# Substitutions in a nanobody against a Pseudomonas DUF2845 protein

The starting design was a 123-residue nanobody (VHH) modelled against strands and adjoining loops of a DUF2845 domain-containing protein from Pseudomonas. All structures and binding effects described here are computed estimates that await experimental confirmation.

Target sequence: MRCSRGIASEGDTRQEVIDKCGEPVNKEIWEPGVRNQNTKTPKKGAAHVEFWTYGPDGGVYRKLRFIDDRLVQVEIIWK

Starting nanobody: QVQLQESGGGLVQAGGSLRLSCAASGRTGGLIKMGWFRQAPGKEREFVTAIDVKTGSTNYADSVKGRFTISRDNAKNTAYLQMNSLKPEDTAVYYCAGKSRSPYSPGTEEEYWGQGTQVTVSS

Folding the sequences together gives this model.
């Protein structure tokens, strides 16, 4: 993803994307699954997942998926 | 990696029709969608319509539904925009757009744009 201060690429951390592209307009944070709601004990092997939305920029949004602080997907959304 | 070339823009009277073409060349095997955006003076570029390369499924902005039709010639890698019942508010630069999978990062999508073609609708 081309940004004002660089290209956000697969493997970038959330902070590297912030440094290159600034803050997203929306973040959706998926906490690791829990075994017990009262103790908030995470399931073993559960990933930390975040979805960040950038835009609109000329009628286009970009949705980024981070797994364990690494950018793994950039989807282009027309609408 | 994908080049988009538009044609068919021009001056037309209100109520008239115009057909735009967009030819895709280069590394087109990863194309997911082709579409059209437009930008009027002093406004942000807006989505007009798109077609899914694989399924042929179409989507339209509300402002153009029933008047505009997108189609694609699979053999020529060319998308067409038929514009009917044109209004002065349709005056804009029309951009062909392509969306593809990245050849270097398959989870990442890339977008491509034509240079734009002027459509002017006089009253």

Numbering is sequential along each chain and follows no antibody scheme. The target's Trp78 sat among the binder's Lys33, Phe37, Phe47, Ala50, Ala97 and Lys99. The binder's CDR3 loop ran along the same strand, with Gly107 and Glu109 forming main-chain hydrogen bonds to target Val74, while Glu111 made a salt bridge to target Arg62. From the framework, Phe37 and Trp113 rested against target Val60, and Arg45 held the target loop at Gly58 and Gly59. Each round modified the best design so far, called the reference, and was compared with it.

## Round 1: Lys99 to Leu and Glu110 to Phe

Changing Lys99 to Leu and Glu110 to Phe gave a predicted far worse binder. In the reference, Lys99 of CDR3 lay against target Ile76 and Trp78 and hydrogen-bonded to the Ile76 backbone, whereas Glu110 only grazed Ile76. A leucine side chain cannot make that bond, which may have mattered, but the variant could not be placed reliably and neither substitution was tested alone.

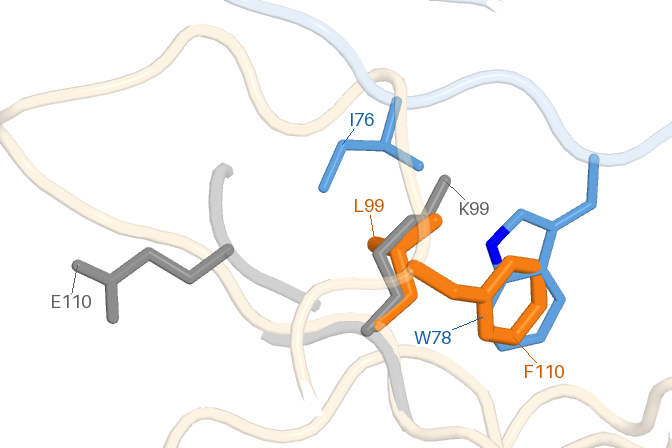
Lys99 to Leu and Glu110 to Phe overlaid on the reference pose, with old side chains gray, new ones orange, and target Ile76 and Trp78 blue. Throughout, dashed lines are the polar contacts of just the one model drawn; the description keeps to bonds found in a majority of the models.

## Round 2: Gly35 to Asp and Glu109 to Tyr

With the reference as the baseline, Gly35 to Asp plus Glu109 to Tyr sharply lowered predicted affinity. Gly35 in CDR1 had lightly touched target Trp78, and Glu109 had lain along target Glu75 and Ile76, bonding to the latter's backbone. No dependable complex emerged. A charge crowded beside the tryptophan or the loss of the glutamate's bond could have been responsible.

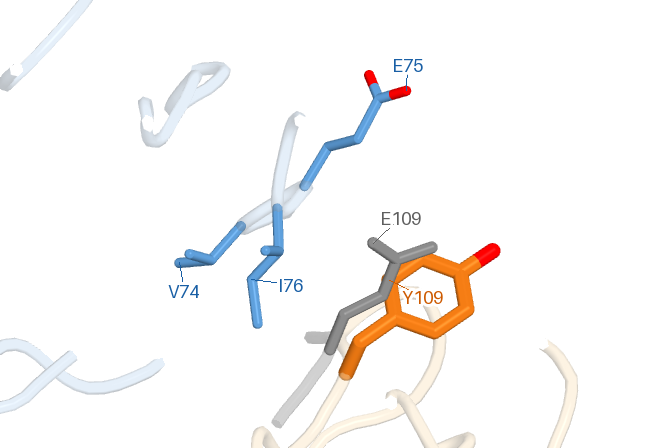
Glu109 to Tyr overlaid on the reference pose, beside target Val74, Glu75 and Ile76.

## Round 3: Gly35 to Asp and Gly107 to Val

The computed consequence of Gly35 to Asp with Gly107 to Val was greatly weakened binding. Gly107 had paired its backbone with target Val74, but the new pose was too uncertain to show whether that bond survived. Asp35 had now appeared in two large losses, suggesting, without isolating the effect, that a carboxylate fitted poorly near target Trp78.

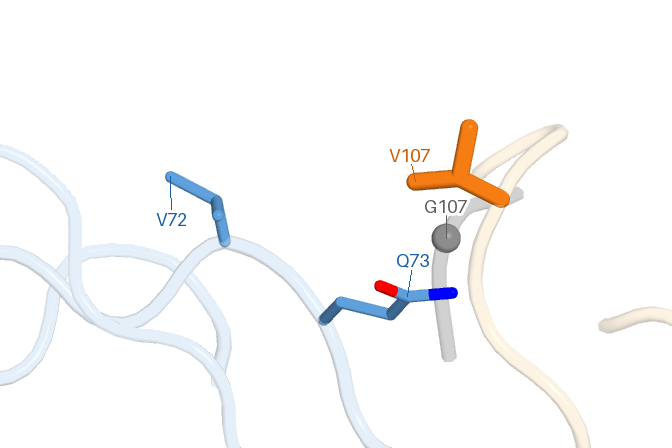
Gly107 to Val overlaid on the reference pose, beside target Val72 and Gln73.

## Round 4: Gly107 to Glu and Thr108 to Gln

For this binder, Gly107 to Glu with Thr108 to Gln was predicted to hinder binding severely. Both original residues engaged target Val74, the glycine through its backbone and the threonine by packing. A long, polar glutamine may have suited the valine less than a branched threonine did, although no trustworthy pose was available to confirm it.

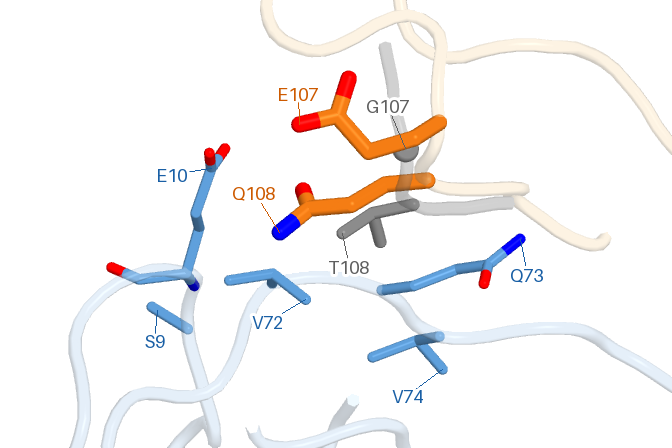
Gly107 to Glu and Thr108 to Gln overlaid on the reference pose, near target Glu10, Gln73 and Val74.

## Round 5: Gly98 to Ser and Gly107 to Ser

Here Gly98 to Ser and Gly107 to Ser lowered modelled binding steeply. These CDR3 glycines had respectively brushed target Trp78 and bonded to target Val74, and the variant found no convincing position. Glycine fits tight spaces and unusual backbone angles, so a side chain at position 98 might have disturbed the loop base, but the contacts did not settle the cause.

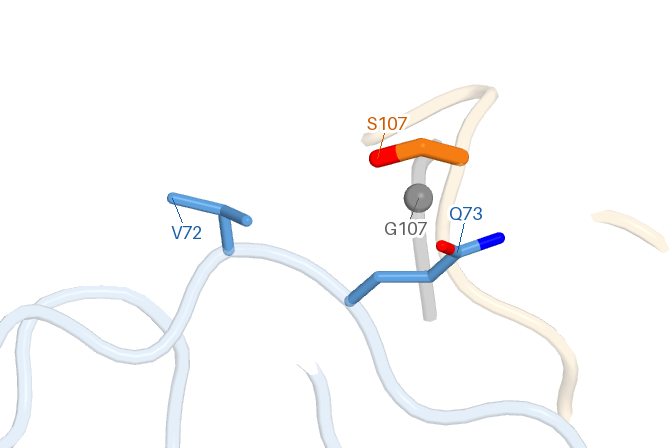
Gly107 to Ser overlaid on the reference pose, next to target Val72 and Gln73.

## Round 6: Lys33 to Ala and Thr108 to Ile

With Lys33 changed to Ala and Thr108 to Ile, the complex was expected to form far less readily. Lys33 in CDR1 had leaned on target Trp78, and Thr108 on target Val74. Shortening the lysine plausibly uncovered part of the tryptophan ring, though the new contacts could not be assigned with confidence. The starting design remained the reference.

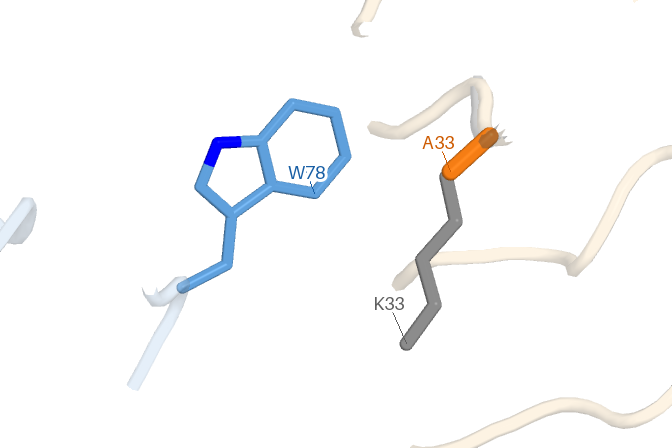
Lys33 to Ala overlaid on the reference pose, beside target Trp78.

## Round 7: Lys33 to Glu

Lys33 to Glu alone gave a predicted better binder. Glutamate lay against target Trp78 as lysine had, so that contact did not require a positive charge. Elsewhere, binder Arg45 gained a hydrogen bond to the backbone of target Asp57 and lost its main-chain bond to target Gly59. Whether the gain came from the charge reversal directly or from this adjustment was unclear. Glu33 was carried forward.

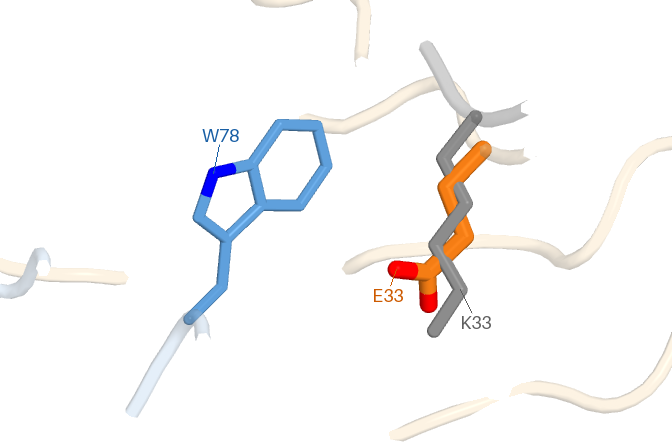
Lys33 to Glu beside target Trp78.

## Round 8: Glu111 to Ile

Against the new reference, Glu111 to Ile kept predicted affinity at about baseline. This CDR3 position gave up its salt bridge to target Arg62 and its contact with Ile76, and instead met target Val60 and Trp78. Binder Glu33 also gained a hydrogen bond to that tryptophan. The new contacts apparently offset the lost ones, and Glu111 was retained.

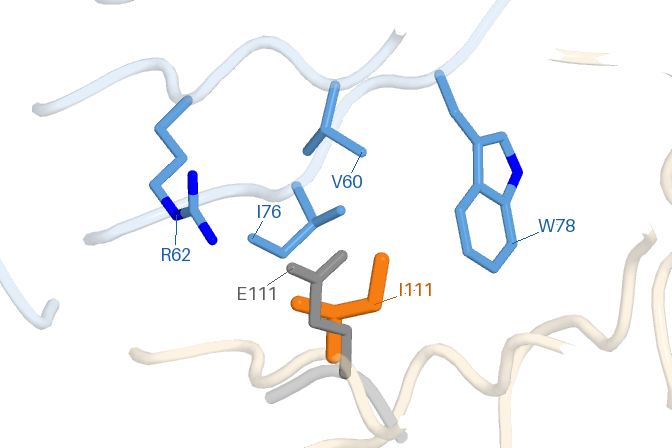
Glu111 to Ile among target Val60, Arg62, Ile76 and Trp78.

## Round 9: Asp52 to Lys and Tyr104 to Glu

The predicted consequence of Asp52 to Lys with Tyr104 to Glu was strengthened binding. Neither position, in CDR2 and CDR3 respectively, touched the target consistently before or after, so direct contacts did not explain the result. Binder Thr108 did gain a hydrogen bond to target Glu10, perhaps reflecting a change in how CDR3 sat. Both substitutions entered the reference.

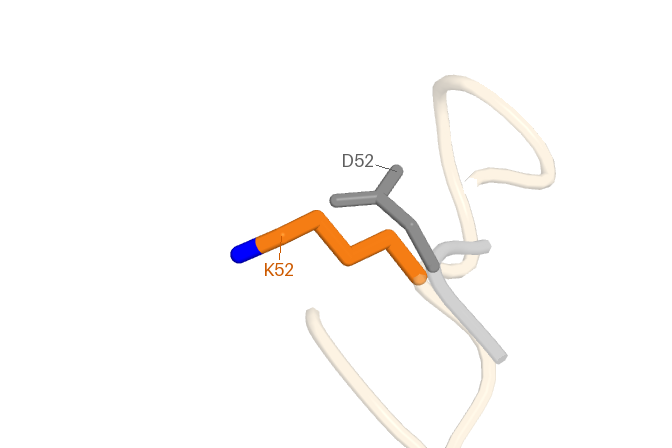
Asp52 to Lys, with no target residue near enough to be drawn.

## Round 10: Asn59 to Phe and Pro106 to Ser

For this binder, Asn59 to Phe with Pro106 to Ser strongly hindered computed binding. Position 59 in CDR2 lost its faint contact with target Trp78, as did position 106 in CDR3 with target Glu10. The backbone bond of binder Gly107 moved from target Val74 to Gln73, and binder Thr108 lost its bond to target Glu10. Because proline restricts the backbone, its removal may have loosened the loop's alignment, although Phe59 could also have contributed. Neither was kept.

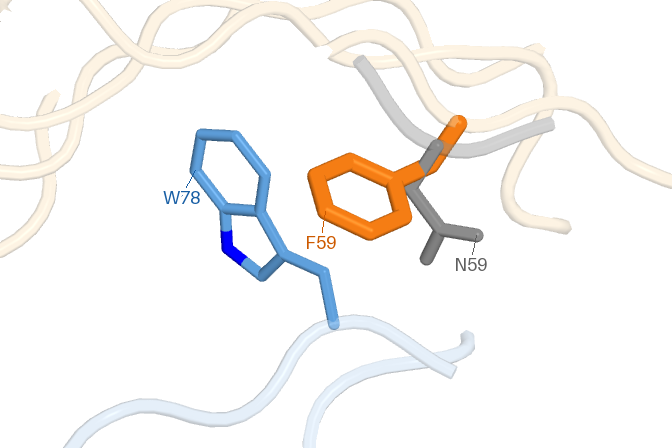
Asn59 to Phe with target Trp78.

## Round 11: Gly107 to Leu and Thr108 to Ile

Here Gly107 to Leu and Thr108 to Ile raised predicted binding. Leu107 preserved the main-chain bond to target Val74 and added packing against Gln73. Ile108 gave up the threonine's hydrogen bond but contacted target Glu10 and Gln73 as well as Val74. The larger aliphatic pair probably covered the strand more fully, and both were adopted.

Glycine was therefore not essential at position 107. The result also pointed to Ala33 as the likelier problem in round 6, although Ile108 now sat in a different background.

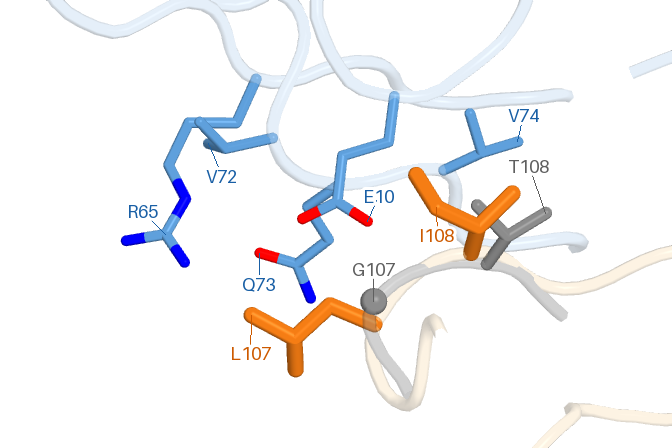
Gly107 to Leu and Thr108 to Ile near target Glu10, Gln73 and Val74.

## Round 12: Thr55 to Ser and Arg101 to Pro

With Thr55 changed to Ser and Arg101 to Pro, the complex was expected to form about as readily as before. Position 55 in CDR2 and position 101 in CDR3 made no lasting contact with the target in either design, which probably explained their tolerance. The reference was unchanged.

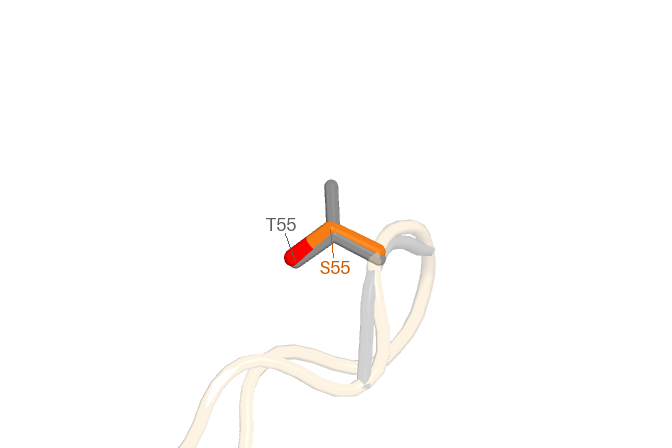
Thr55 to Ser, with the earlier binder overlaid on the new pose and no target residue close enough to draw.

## Round 13: Ser105 to Arg and Leu107 to Glu

Ser105 to Arg with Leu107 to Glu was predicted to be a roughly neutral change. Ser105 in CDR3 had hydrogen-bonded to target Glu10, which arginine only skimmed despite its complementary charge. Glu107 kept the packing on target Gln73 and the main-chain bond to Val74, and added a hydrogen bond to Gln73. Loss and gain may have balanced, and neither substitution was kept. The tolerance of Glu107 here suggested that Gln108, or the combination, lay behind the loss in round 4.

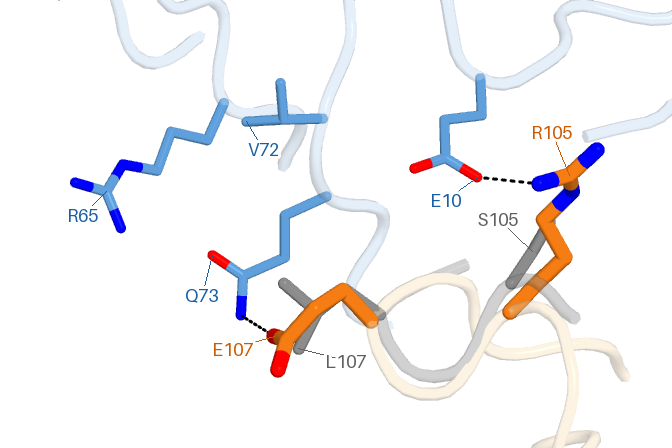
Ser105 to Arg and Leu107 to Glu near target Glu10, Arg65, Val72 and Gln73.

## Round 14: Ile108 to Ser and Glu109 to Gly

Relative to the reference, Ile108 to Ser plus Glu109 to Gly lowered predicted affinity. Serine bonded to the backbone of target Val74 but lost the isoleucine's packing. Gly109 retained its main-chain bond to that valine while forfeiting the contacts with target Glu75 and Ile76, and the backbone bond of binder Leu107 shifted from target Val74 to Gln73. Hydrogen bonding seemingly could not replace side-chain coverage of this strand, and the pair was dropped.

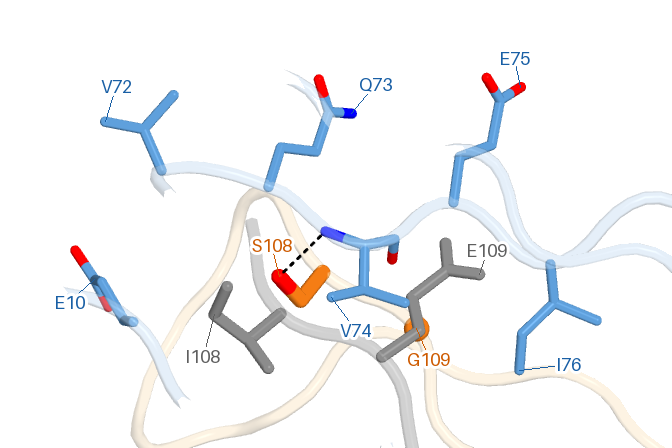
Ile108 to Ser and Glu109 to Gly with target Glu10 and Val72 through Ile76.

## Round 15: Glu111 to Ile

The modelled consequence of Glu111 to Ile in this later background was essentially preserved binding. As in round 8, contacts with target Arg62 and Ile76 gave way to packing against Val60 and Trp78. Ionic and hydrophobic contacts appeared to serve about equally well, and Glu111 stayed.

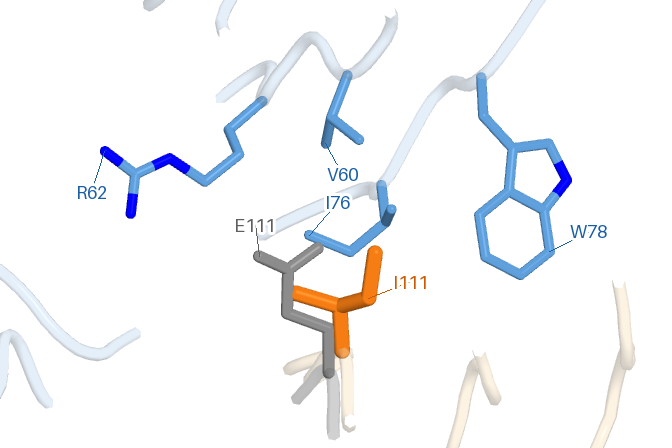
Glu111 to Ile with target Val60, Arg62, Ile76 and Trp78.

## Round 16: Glu33 to Gln and Lys99 to Gln

For this binder, Glu33 to Gln with Lys99 to Gln was computed to be about binding-neutral. Gln33 still lay against target Trp78, and Gln99 reproduced both the lysine's packing and its bond to the backbone of target Ile76. Unlike the leucine of round 1, glutamine can donate a side-chain hydrogen bond, so that ability may have mattered more than charge at position 99. Neither substitution was adopted.

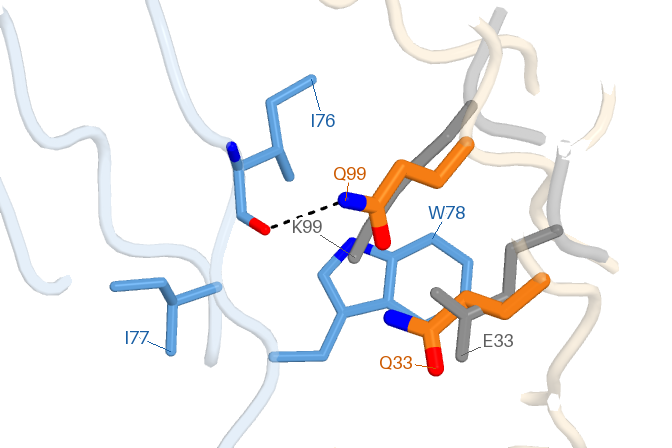
Glu33 to Gln and Lys99 to Gln beside target Ile76, Ile77 and Trp78.

## The final design and the target's preferences

The best design combined Lys33 to Glu, Asp52 to Lys, Tyr104 to Glu, Gly107 to Leu and Thr108 to Ile. It was predicted to bind far better than the start, through a confidently modelled interface in which binder Glu110 also bonded to the backbone of target Met1.

Final nanobody: QVQLQESGGGLVQAGGSLRLSCAASGRTGGLIEMGWFRQAPGKEREFVTAIKVKTGSTNYADSVKGRFTISRDNAKNTAYLQMNSLKPEDTAVYYCAGKSRSPESPLIEEEYWGQGTQVTVSS

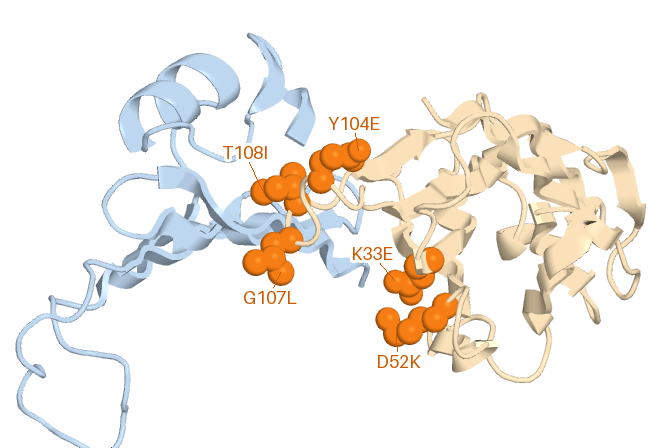
The whole final complex, with the target pale blue, the binder pale orange and side chains that differ from the start as orange spheres.

The predictions favored a binder that enclosed target Trp78 and followed the strand from Gln73 to Ile76. Binder Phe37, Phe47, Ala50 and Ala97 surrounded the tryptophan, while Arg45 and Trp113 met the nearby loop and target Val60, although none of these was varied. Position 33 did well with a long polar side chain, glutamate outperforming lysine, and position 99 with a long hydrogen-bond donor. Along the strand, the favored arrangement kept main-chain bonds from positions 107 and 109 to target Val74, with leucine or glutamate at 107, isoleucine at 108 and glutamate at 109. Position 111 accepted either glutamate or isoleucine, and Lys52 and Glu104 helped as a pair without steady target contact.

The predictions disfavored variants that put aspartate at 35 or serine at 98, shortened 33 or both 108 and 109, removed the donor at 99, or replaced Pro106. Each of these came from a double substitution, so the blame on any single residue remained an inference.